# Fitting an antibody to an ACT domain

How can one binding surface accommodate clustered charges, exposed backbone and hydrophobic side chains together? This site on an ACT domain-containing protein from Nitrososphaerota presents all three, spread over strands, loops and a helix. A binder has to cover the nonpolar parts while offering partners to the polar groups it shields from water.

Target sequence: MSRRRLLVRLSNSYEAVLKLLLFAKQGRISLRELHLKSDDDEISAEMVVEAPPEKVDWFVKKASGSPIVIECRSLE

Starting antibody Fv: VH: QVQLVQSGAEVKKPGSSVKVSCKASGGSFNDYFIIWVRQAPGQGLEWMGRILPKYGATNYAQKFQGRVTITADKSTTTAYMELSSLRSEDTAVYYCARSGGFENSLVMADWGQGTLVTVSS VL: DIQMTQSPSTLSASVGDRVTITCRASQSIYSKLAWYQQKPGKAPKLLIYKASNLQSGVPSRFSGSGSGTEFTLTISSLQPDDFATYYCQQYLGVGTTFGQGTKLEIK

Computed backbone of the complex, before any changes:
């Protein structure tokens, strides 16, 4: 179990935020913090999660494969 | 300086598949998208899909969904695009490109030289 | 899909001229627009991203402007090396699309 910080760029829509949360639920990712900011053209999300590294990698891959997620990466 | 070198021209028959390679050097491979775009003779540019090599995550244009497969081999810093069930209208130059940084991950900053794929009987 | 329409389709101009190429989006793309230059037989080359940001190594005679649905690429003093086809690209979301191209011919 490790605490990881993720940075996500989303399409500016409620569906994008809902999909991101659904992916976290599907991966059984423990969501500790979620900070959302909406600009005119995108929603940025900063997530603090706790999960084994392989689940975090699965989540990043799952999110990055969705067309409403522009990019998802783990911060260090 | 990033360089992308693509495999050579190919002549294919209708119904077959083609797999084009794109070898990257001189920069980070895992953290940037590799994007595939094609251009039919005398026509404009058409986005096909992308891969993020670090995770193997892909997105495909709906037109190509089901016929295109994009993969990456991190150990050789090479991306591949495979297009199946080829038709004459798939005759085009196929380009790979590396995206810009995080904020510009959909922009094609560095381009390969292109690979001509000709589909004819 | 967001449709991108370029005008004019072909533009003839002389060395030293100021030229303007326009690109219109079917809906707002904010500033998520890039411009590319393509010479015959070569891969496209990125000129401008985020509507107005000049890519490294691109001559300063190139500039971009606009936001929302209307965008322009301007070459302030046309050089012989600028003979090419120019494409705009919207990149609002993953499903990016290109304009049909503008061919710039030197008189």
């Amino acid at each position: 179990m490790s605490r990881r910080r993720l940075l996500v760029r989303l399409s500016n829509s409620y569906e994008a935020v809902l999909k991101l949360l659904l992916f976290a639920k599907q991966g059984r990712i423990s969501l500790r913090e979620l900070h959302l900011k909406s600009d005119d053209d995108e929603i940025s999300a900063e997530m603090v999660v706790e999960a084994p590294p392989e689940k975090v990698d699965w989540f990043v891959k799952k999110a990055s494969g969705s067309p409403i997620v522009i990019e998802c990466r783990s911060l260090e | 300086q990033v360089q992308l070198v693509q495999s050579g021209a190919e002549v294919k028959k209708p119904g077959s598949s083609v797999k084009v390679s794109c070898k990257a050097s001189g920069g980070s491979f895992n953290d940037y998208f590799i994007i595939w775009v094609r251009q039919a003779p005398g026509q404009g540019l058409e986005w096909m899909g992308r891969i993020l090599p670090k995770y193997g995550a892909t997105n495909y244009a709906q037109k190509f969904q089901g016929r295109v497969t994009i993969t990456a081999d991190k150990s050789t810093t090479t991306a591949y695009m495979e297009l199946s069930s080829l038709r004459s209208e798939d005759t085009a130059v196929y380009y790979c490109a590396r995206s810009g940084g995080f904020e510009n991950s959909l922009v094609m900053a560095d381009w390969g030289q292109g690979t001509l794929v000709t589909v004819s009987s | 899909d967001i449709q991108m329409t370029q005008s004019p389709s072909t533009l003839s101009a002389s060395v030293g001229d100021r030229v303007t190429i326009t690109c219109r989006a079917s809906q707002s793309i904010y500033s998520k627009l890039a411009w590319y230059q393509q010479k015959p037989g070569k891969a496209p080359k990125l000129l401008i991203y985020k509507a107005s940001n000049l890519q490294s190594g691109v001559p300063s005679r190139f500039s971009g402007s606009g936001s929302g649905t209307e965008f322009t690429l301007t070459i302030s003093s046309l050089q012989p090396d600028d003979f090419a086809t120019y494409y705009c690209q919207q990149y609002l979301g993953v499903g990016t699309t290109f304009g049909q191209g503008t061919k710039l011919e030197i008189k």

Every structure here, and every gain, loss or lack of change, is computed rather than measured. Numbering runs sequentially along each chain, and binder residues are marked VH or VL. Each trial mutates the best design so far, called the parent sequence, and is compared with it.

## VH S105R

What happens when a small serine in CDR-H3 becomes arginine?

The mutation is predicted to be strongly deleterious. VH S105 hydrogen-bonds to target R9 and E71, whereas the variant has no reliably modelled binding mode. Arginine could pair with glutamate, but here it probably crowds the site and brings positive charge too near target R9.

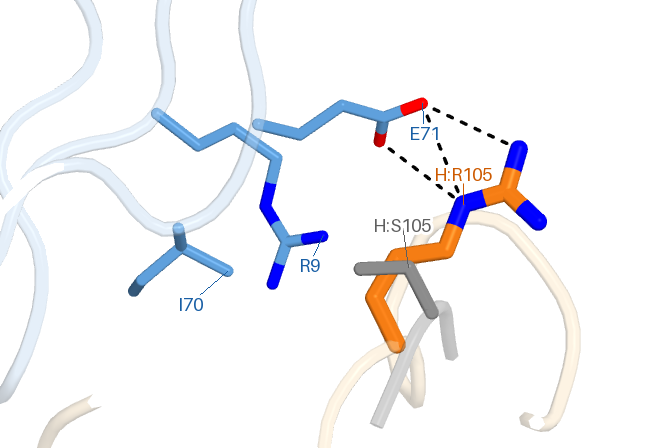
VH S105R beside target R9, I70 and E71, with the old side chain gray, the new one orange and target residues blue. Only one of the repeated predictions is pictured each time, with dashes for its possible hydrogen bonds; some don't hold up in repeat predictions, and the text doesn't count them.

## VH Y55Q/F102N and VL Y30L

Can smaller side chains replace aromatics in CDR-H2, CDR-H3 and CDR-L1?

This variant ranks far lower. In the parent sequence, VH Y55 lies against target V60 and K61, VH F102 covers target L7, R9, E71 and R73, and VL Y30 meets target D40 and D41. The variant cannot be placed with confidence, plausibly because so much packing surface is removed.

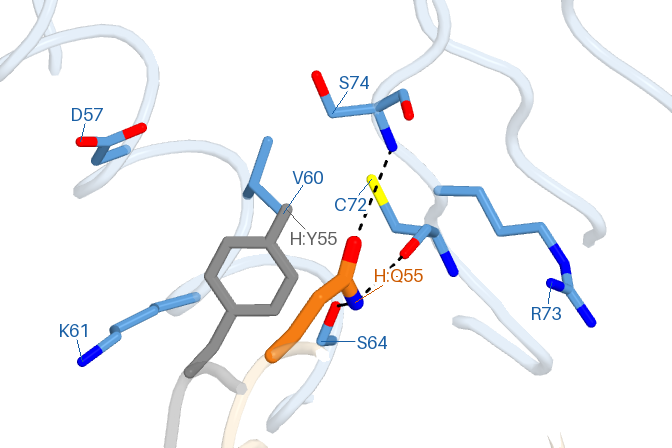
VH Y55Q near target residues including D57, V60 and K61.

## VH L106Y

How does tyrosine fare in place of this CDR-H3 leucine?

It is expected to reduce affinity sharply. VH L106 makes a hydrophobic contact with target I70, and no convincing complex emerges with tyrosine. The longer, rigid, polar-tipped side chain may not fit there.

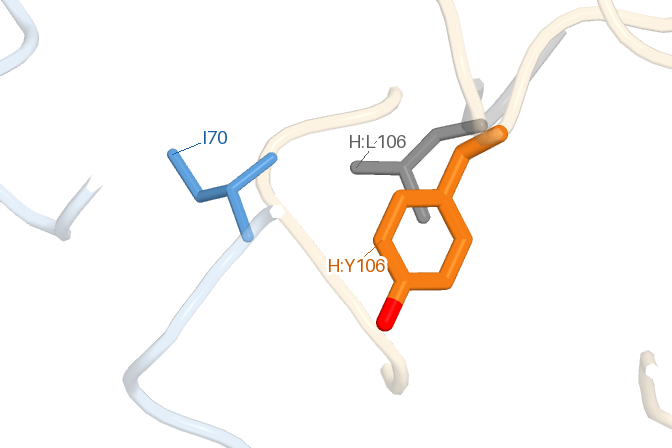
VH L106Y next to target I70.

## VH Y55R/F102W and VL V94Y

What follows from adding charge to CDR-H2 and bulk to both CDR3 loops?

A much weaker binder is expected. The original residues rest on the target's helix, strands and P67, respectively, while the variant's position is uncertain. Crowding or repulsion from target K61 could contribute, but the mutations' effects cannot be separated.

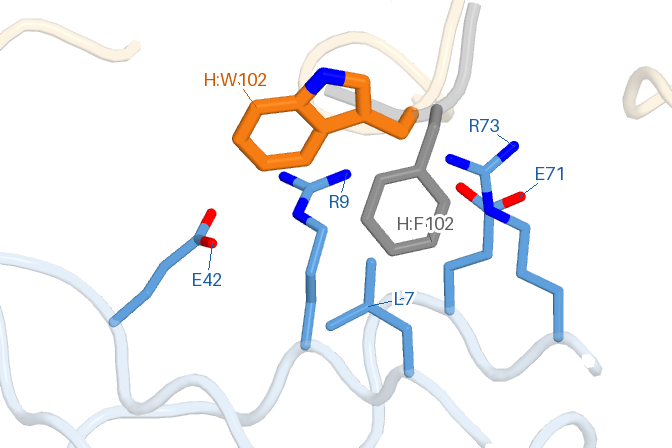
VH F102W overlaid on the parent pose, with target L7, R9, E42, E71 and R73.

## VL K32R

Does it matter which basic residue occupies this CDR-L1 position?

The swap is predicted to be neutral. Both side chains form salt bridges with target D41 and E42, and both sit near the like charge of target R9. Keeping the charge apparently preserves that balance, and the starting design remains the parent sequence.

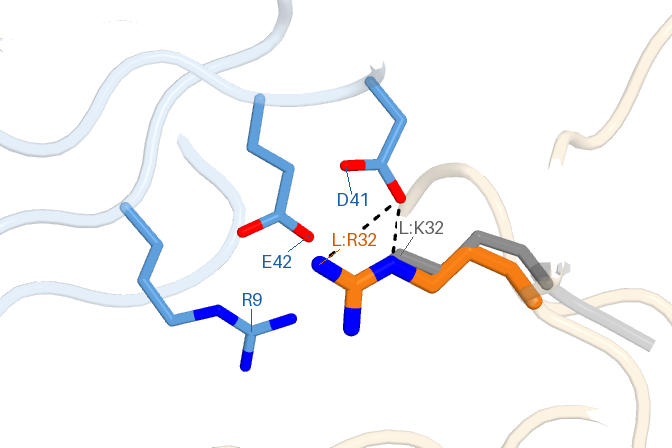
VL K32R among target R9, D41 and E42.

## VH K54Y/N59T and VL G95E

What is the effect of these two CDR-H2 mutations together with a glutamate in CDR-L3?

The combination is expected to enhance affinity, and all three mutations enter the parent sequence. VH T59 keeps asparagine's hydrogen bond to the backbone of target G65 and adds packing against target P67, as suits a residue bearing both a hydroxyl and a methyl group. Neither VH 54 nor VL 95 touches the target consistently, before or after, and the backbone hydrogen bond from VH E103 to target R9 disappears. The new packing is a plausible cause of the gain, but this trial does not isolate it.

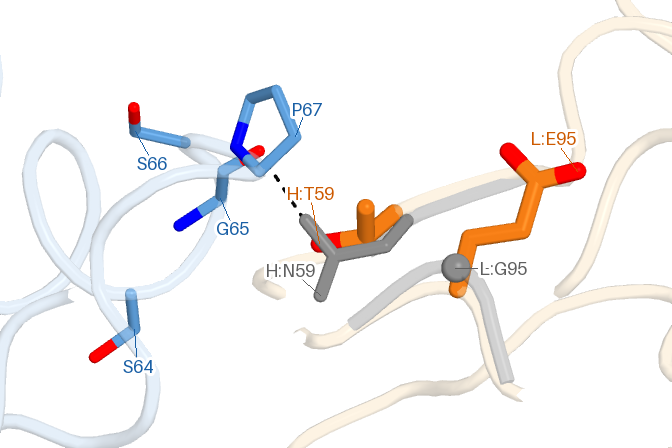
VH N59T and VL G95E with target S64, G65, S66 and P67.

## VH L106I

Are leucine and its isomer interchangeable in CDR-H3?

Isoleucine ranks lower, so leucine stays. Contact with target I70 persists, but VL Y30 loses its hydrogen bond to the backbone of target D40. Branching closer to the main chain may shift the fit enough to disturb another loop.

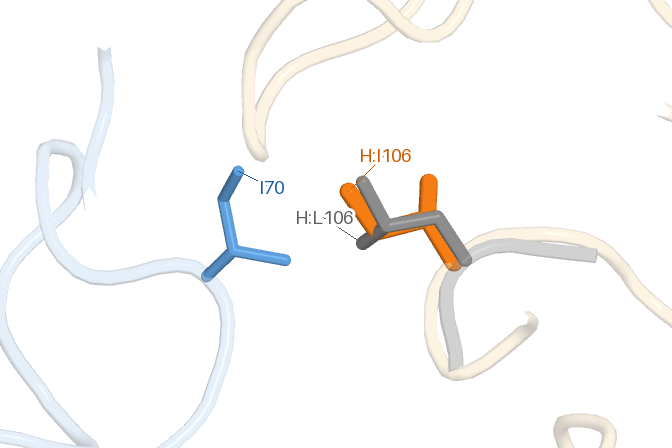
VH L106I beside target I70.

## VL Y91H

What does a smaller, more polar ring do in CDR-L3?

Histidine is predicted to be beneficial and is carried forward. Neither residue makes a lasting contact with the target, so contacts do not explain the gain. An indirect effect on loop shape is possible.

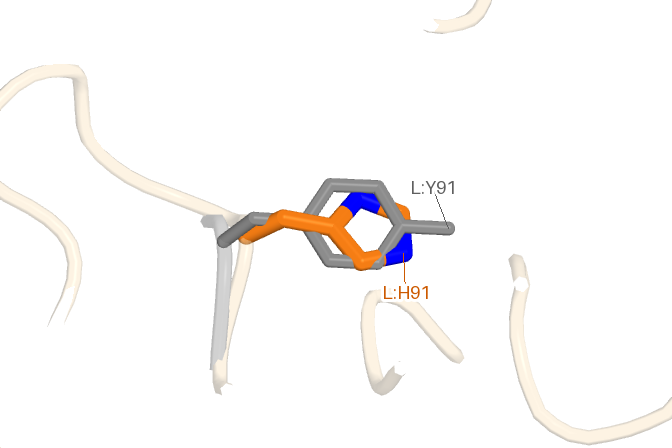
VL Y91H, with no target residue close enough to draw.

## VH Y55F/N104E and VL L92Y

How does the design respond to losing a CDR-H2 hydroxyl while gaining a CDR-H3 acid and a CDR-L3 ring?

It ranks far below the parent sequence. Beforehand, VH Y55 rests on target D57, V60 and K61, VH N104 grazes target R9, and VL L92 lies against target D41. No dependable complex is modelled afterward, and this trial alone cannot say which mutation is responsible.

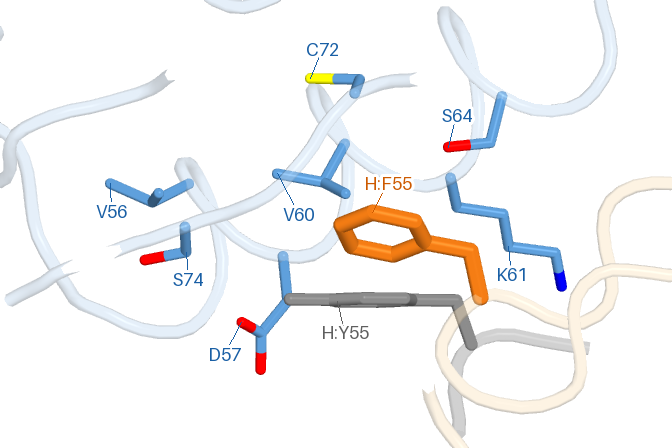
VH Y55F overlaid on the parent pose, near target residues including D57, V60 and K61.

## VH G101S

What if this CDR-H3 glycine acquires a small polar side chain?

The ranking is essentially unchanged, and glycine is retained. VH G101 only brushes target E71 and R73, and serine makes no persistent contact, so its hydroxyl seems to add nothing to the interface.

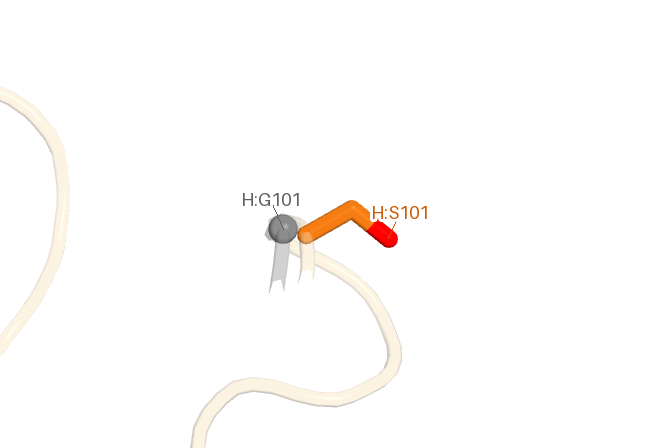
VH G101S, with no target residue within drawing range.

## VH Y55V

Can valine stand in for this CDR-H2 tyrosine?

The variant is expected to be a weaker binder. Valine still touches target D57, V60 and K61, and neighbouring VH Y54 gains a hydrogen bond to target D57. That apparently fails to make up for losing tyrosine's reach and polar tip.

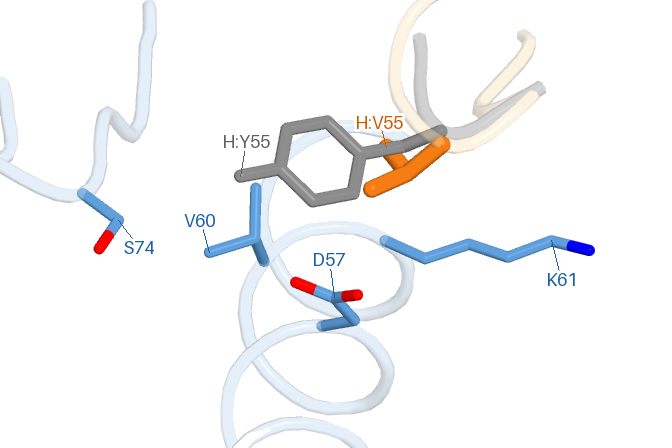
VH Y55V with target D57, V60, K61 and S74.

## VH A57W/S105G and VL K32H

What comes of enlarging a CDR-H2 residue, trimming one in CDR-H3 and putting histidine in CDR-L1?

Together they are predicted to be highly deleterious. In the parent sequence, VH A57 fits against target K61 and S64, VH S105 bonds to target R9 and E71, and VL K32 pairs with target D41 and E42. The variant has no trustworthy pose. Any of the three could contribute, since tryptophan needs room, glycine lacks the hydroxyl and histidine is mostly uncharged.

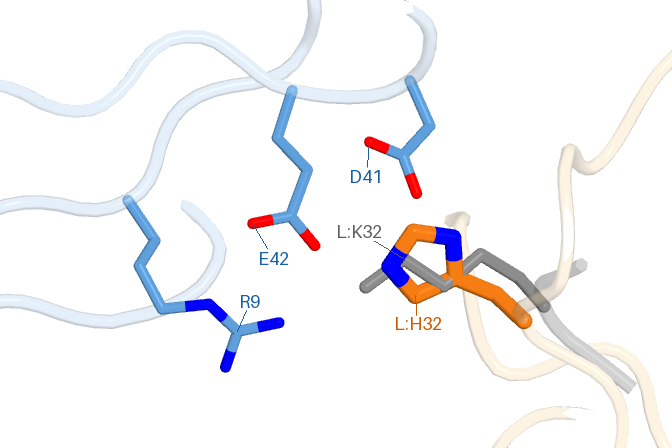
VL K32H overlaid on the parent pose, with target R9, D41 and E42.

## VH Y55F

What happens when only the hydroxyl of this CDR-H2 tyrosine is removed?

The mutation is expected to reduce affinity greatly. Phenylalanine still meets target D57, V60 and K61, so the contacts explain neither the size of the loss nor why valine costs less. Both replacements lack the hydroxyl, which may suit the charged surroundings. This mutation could also account for the earlier result with VH Y55F/N104E and VL L92Y, though that does not clear the other two.

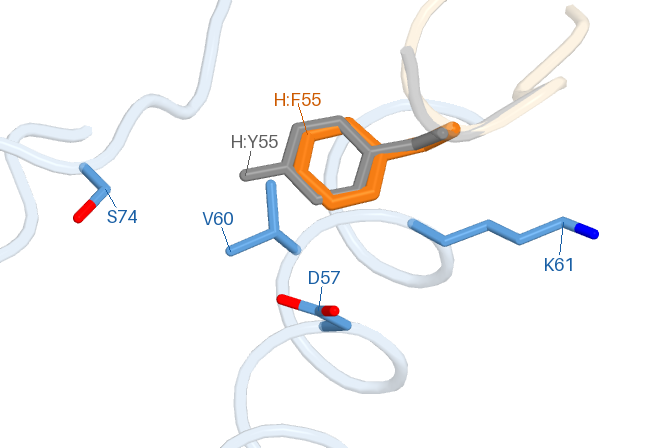
VH Y55F with target D57, V60, K61 and S74.

## VH Y55W/G56W/F102D

How do adjacent tryptophans in CDR-H2 fare alongside an aspartate in CDR-H3?

The design ranks much lower. It replaces VH Y55 on the target helix, VH G56 at the edge of target K61, and VH F102 across the target strands, and its binding mode is unresolved. Aspartate might attract the target's arginines, but it gives up the ring and could repel target E71. The tryptophans may also overcrowd their loop.

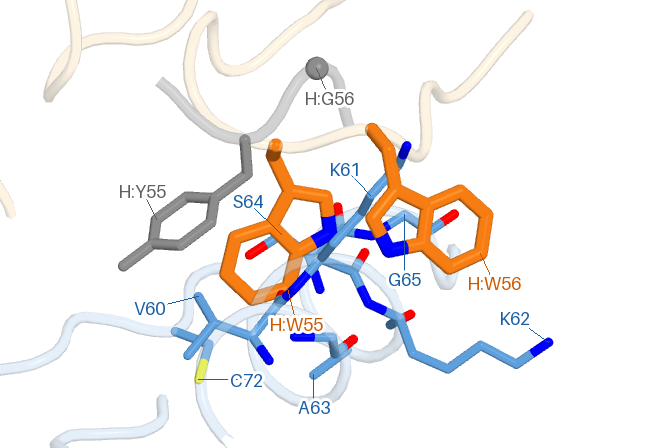
VH Y55W/G56W overlaid on the parent pose, near target residues including V60, K61 and S64.

## VH R50H

Can histidine take over from this CDR-H2 arginine?

A far weaker binder is predicted. VH R50 hydrogen-bonds to the backbone of target V69 and I70, and the histidine variant finds no well-defined placement. Histidine is probably too short to reproduce those bonds.

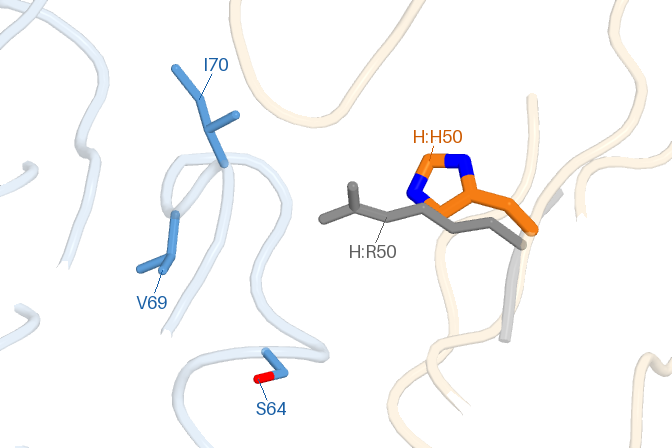
VH R50H overlaid on the parent pose, with target S64, V69 and I70.

## VL Y30N/K32Y/V94M

What results from moving tyrosine along CDR-L1 and lengthening a CDR-L3 side chain?

The set is expected to reduce affinity substantially. In the parent sequence, VL Y30 bonds to the backbone of target D40, VL K32 pairs with target D41 and E42, and VL V94 sits against target P67 and I70. The variant's contacts cannot be read reliably. Losing the positive charge opposite an acidic loop is one possible cause.

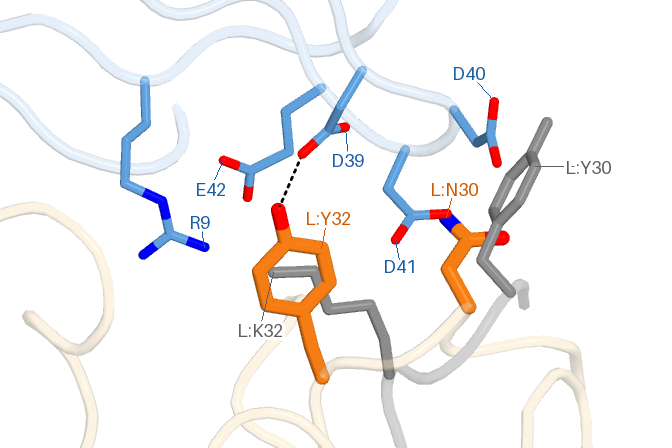
VL Y30N/K32Y with target R9, D39, D40, D41 and E42.

## VH M108F

What does phenylalanine do in place of this CDR-H3 methionine?

It ranks higher and is kept. Neither residue is in sustained contact with the target, which leaves the gain unexplained. The rigid ring might support CDR-H3 through packing within the antibody.

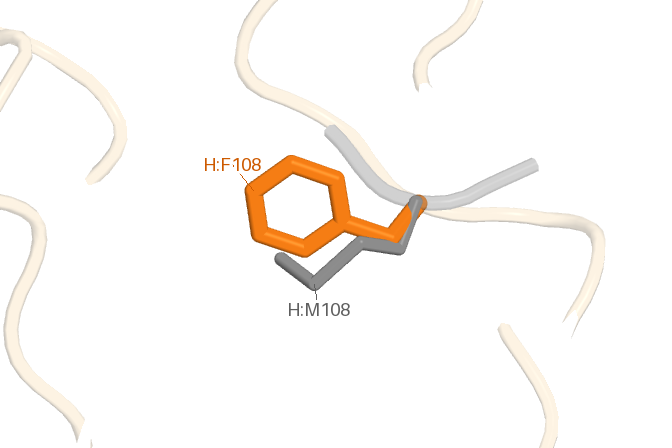
VH M108F, with no target residue near enough to show.

## What this target asks of a binder

The best design carries VH K54Y/N59T/M108F and VL Y91H/G95E, and it ranks far higher than the start.

Final sequence: VH: QVQLVQSGAEVKKPGSSVKVSCKASGGSFNDYFIIWVRQAPGQGLEWMGRILPYYGATTYAQKFQGRVTITADKSTTTAYMELSSLRSEDTAVYYCARSGGFENSLVFADWGQGTLVTVSS VL: DIQMTQSPSTLSASVGDRVTITCRASQSIYSKLAWYQQKPGKAPKLLIYKASNLQSGVPSRFSGSGSGTEFTLTISSLQPDDFATYYCQQHLGVETTFGQGTKLEIK

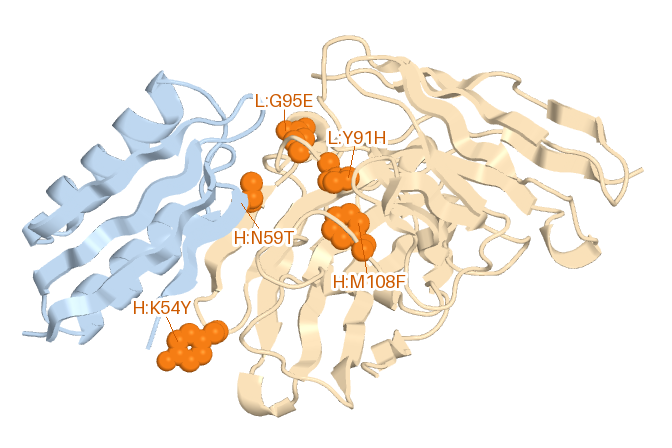
The whole final complex, with the target pale blue, the binder pale orange and side chains that differ from the start as orange spheres.

On the target's strands, the predictions favor a small hydrogen-bonding serine at VH 105 and leucine at VH 106, with the long arginine at VH 50 reaching the backbone of target V69 and I70. The rings of VH F33 and F102 also cover this face, though neither is tested alone, and the backbone of VH D31 bonds to target R73. Against the helix, tyrosine is preferred at VH 55, with the small VH A57 nearby.

At the target's acidic loop, the models accept lysine or arginine at VL 32, accompanied by VL Y30 and L92. The compact VH T59 and VL V94 meet target P67.

The predictions disfavor extra bulk at VH 105 or 106, altered branching at VH 106, shortening VH R50, removing the VH Y55 hydroxyl and replacing several established contacts at once. They favor preserving that core and varying the residues around it, since every retained mutation except VH N59T lies at a position without stable target contact.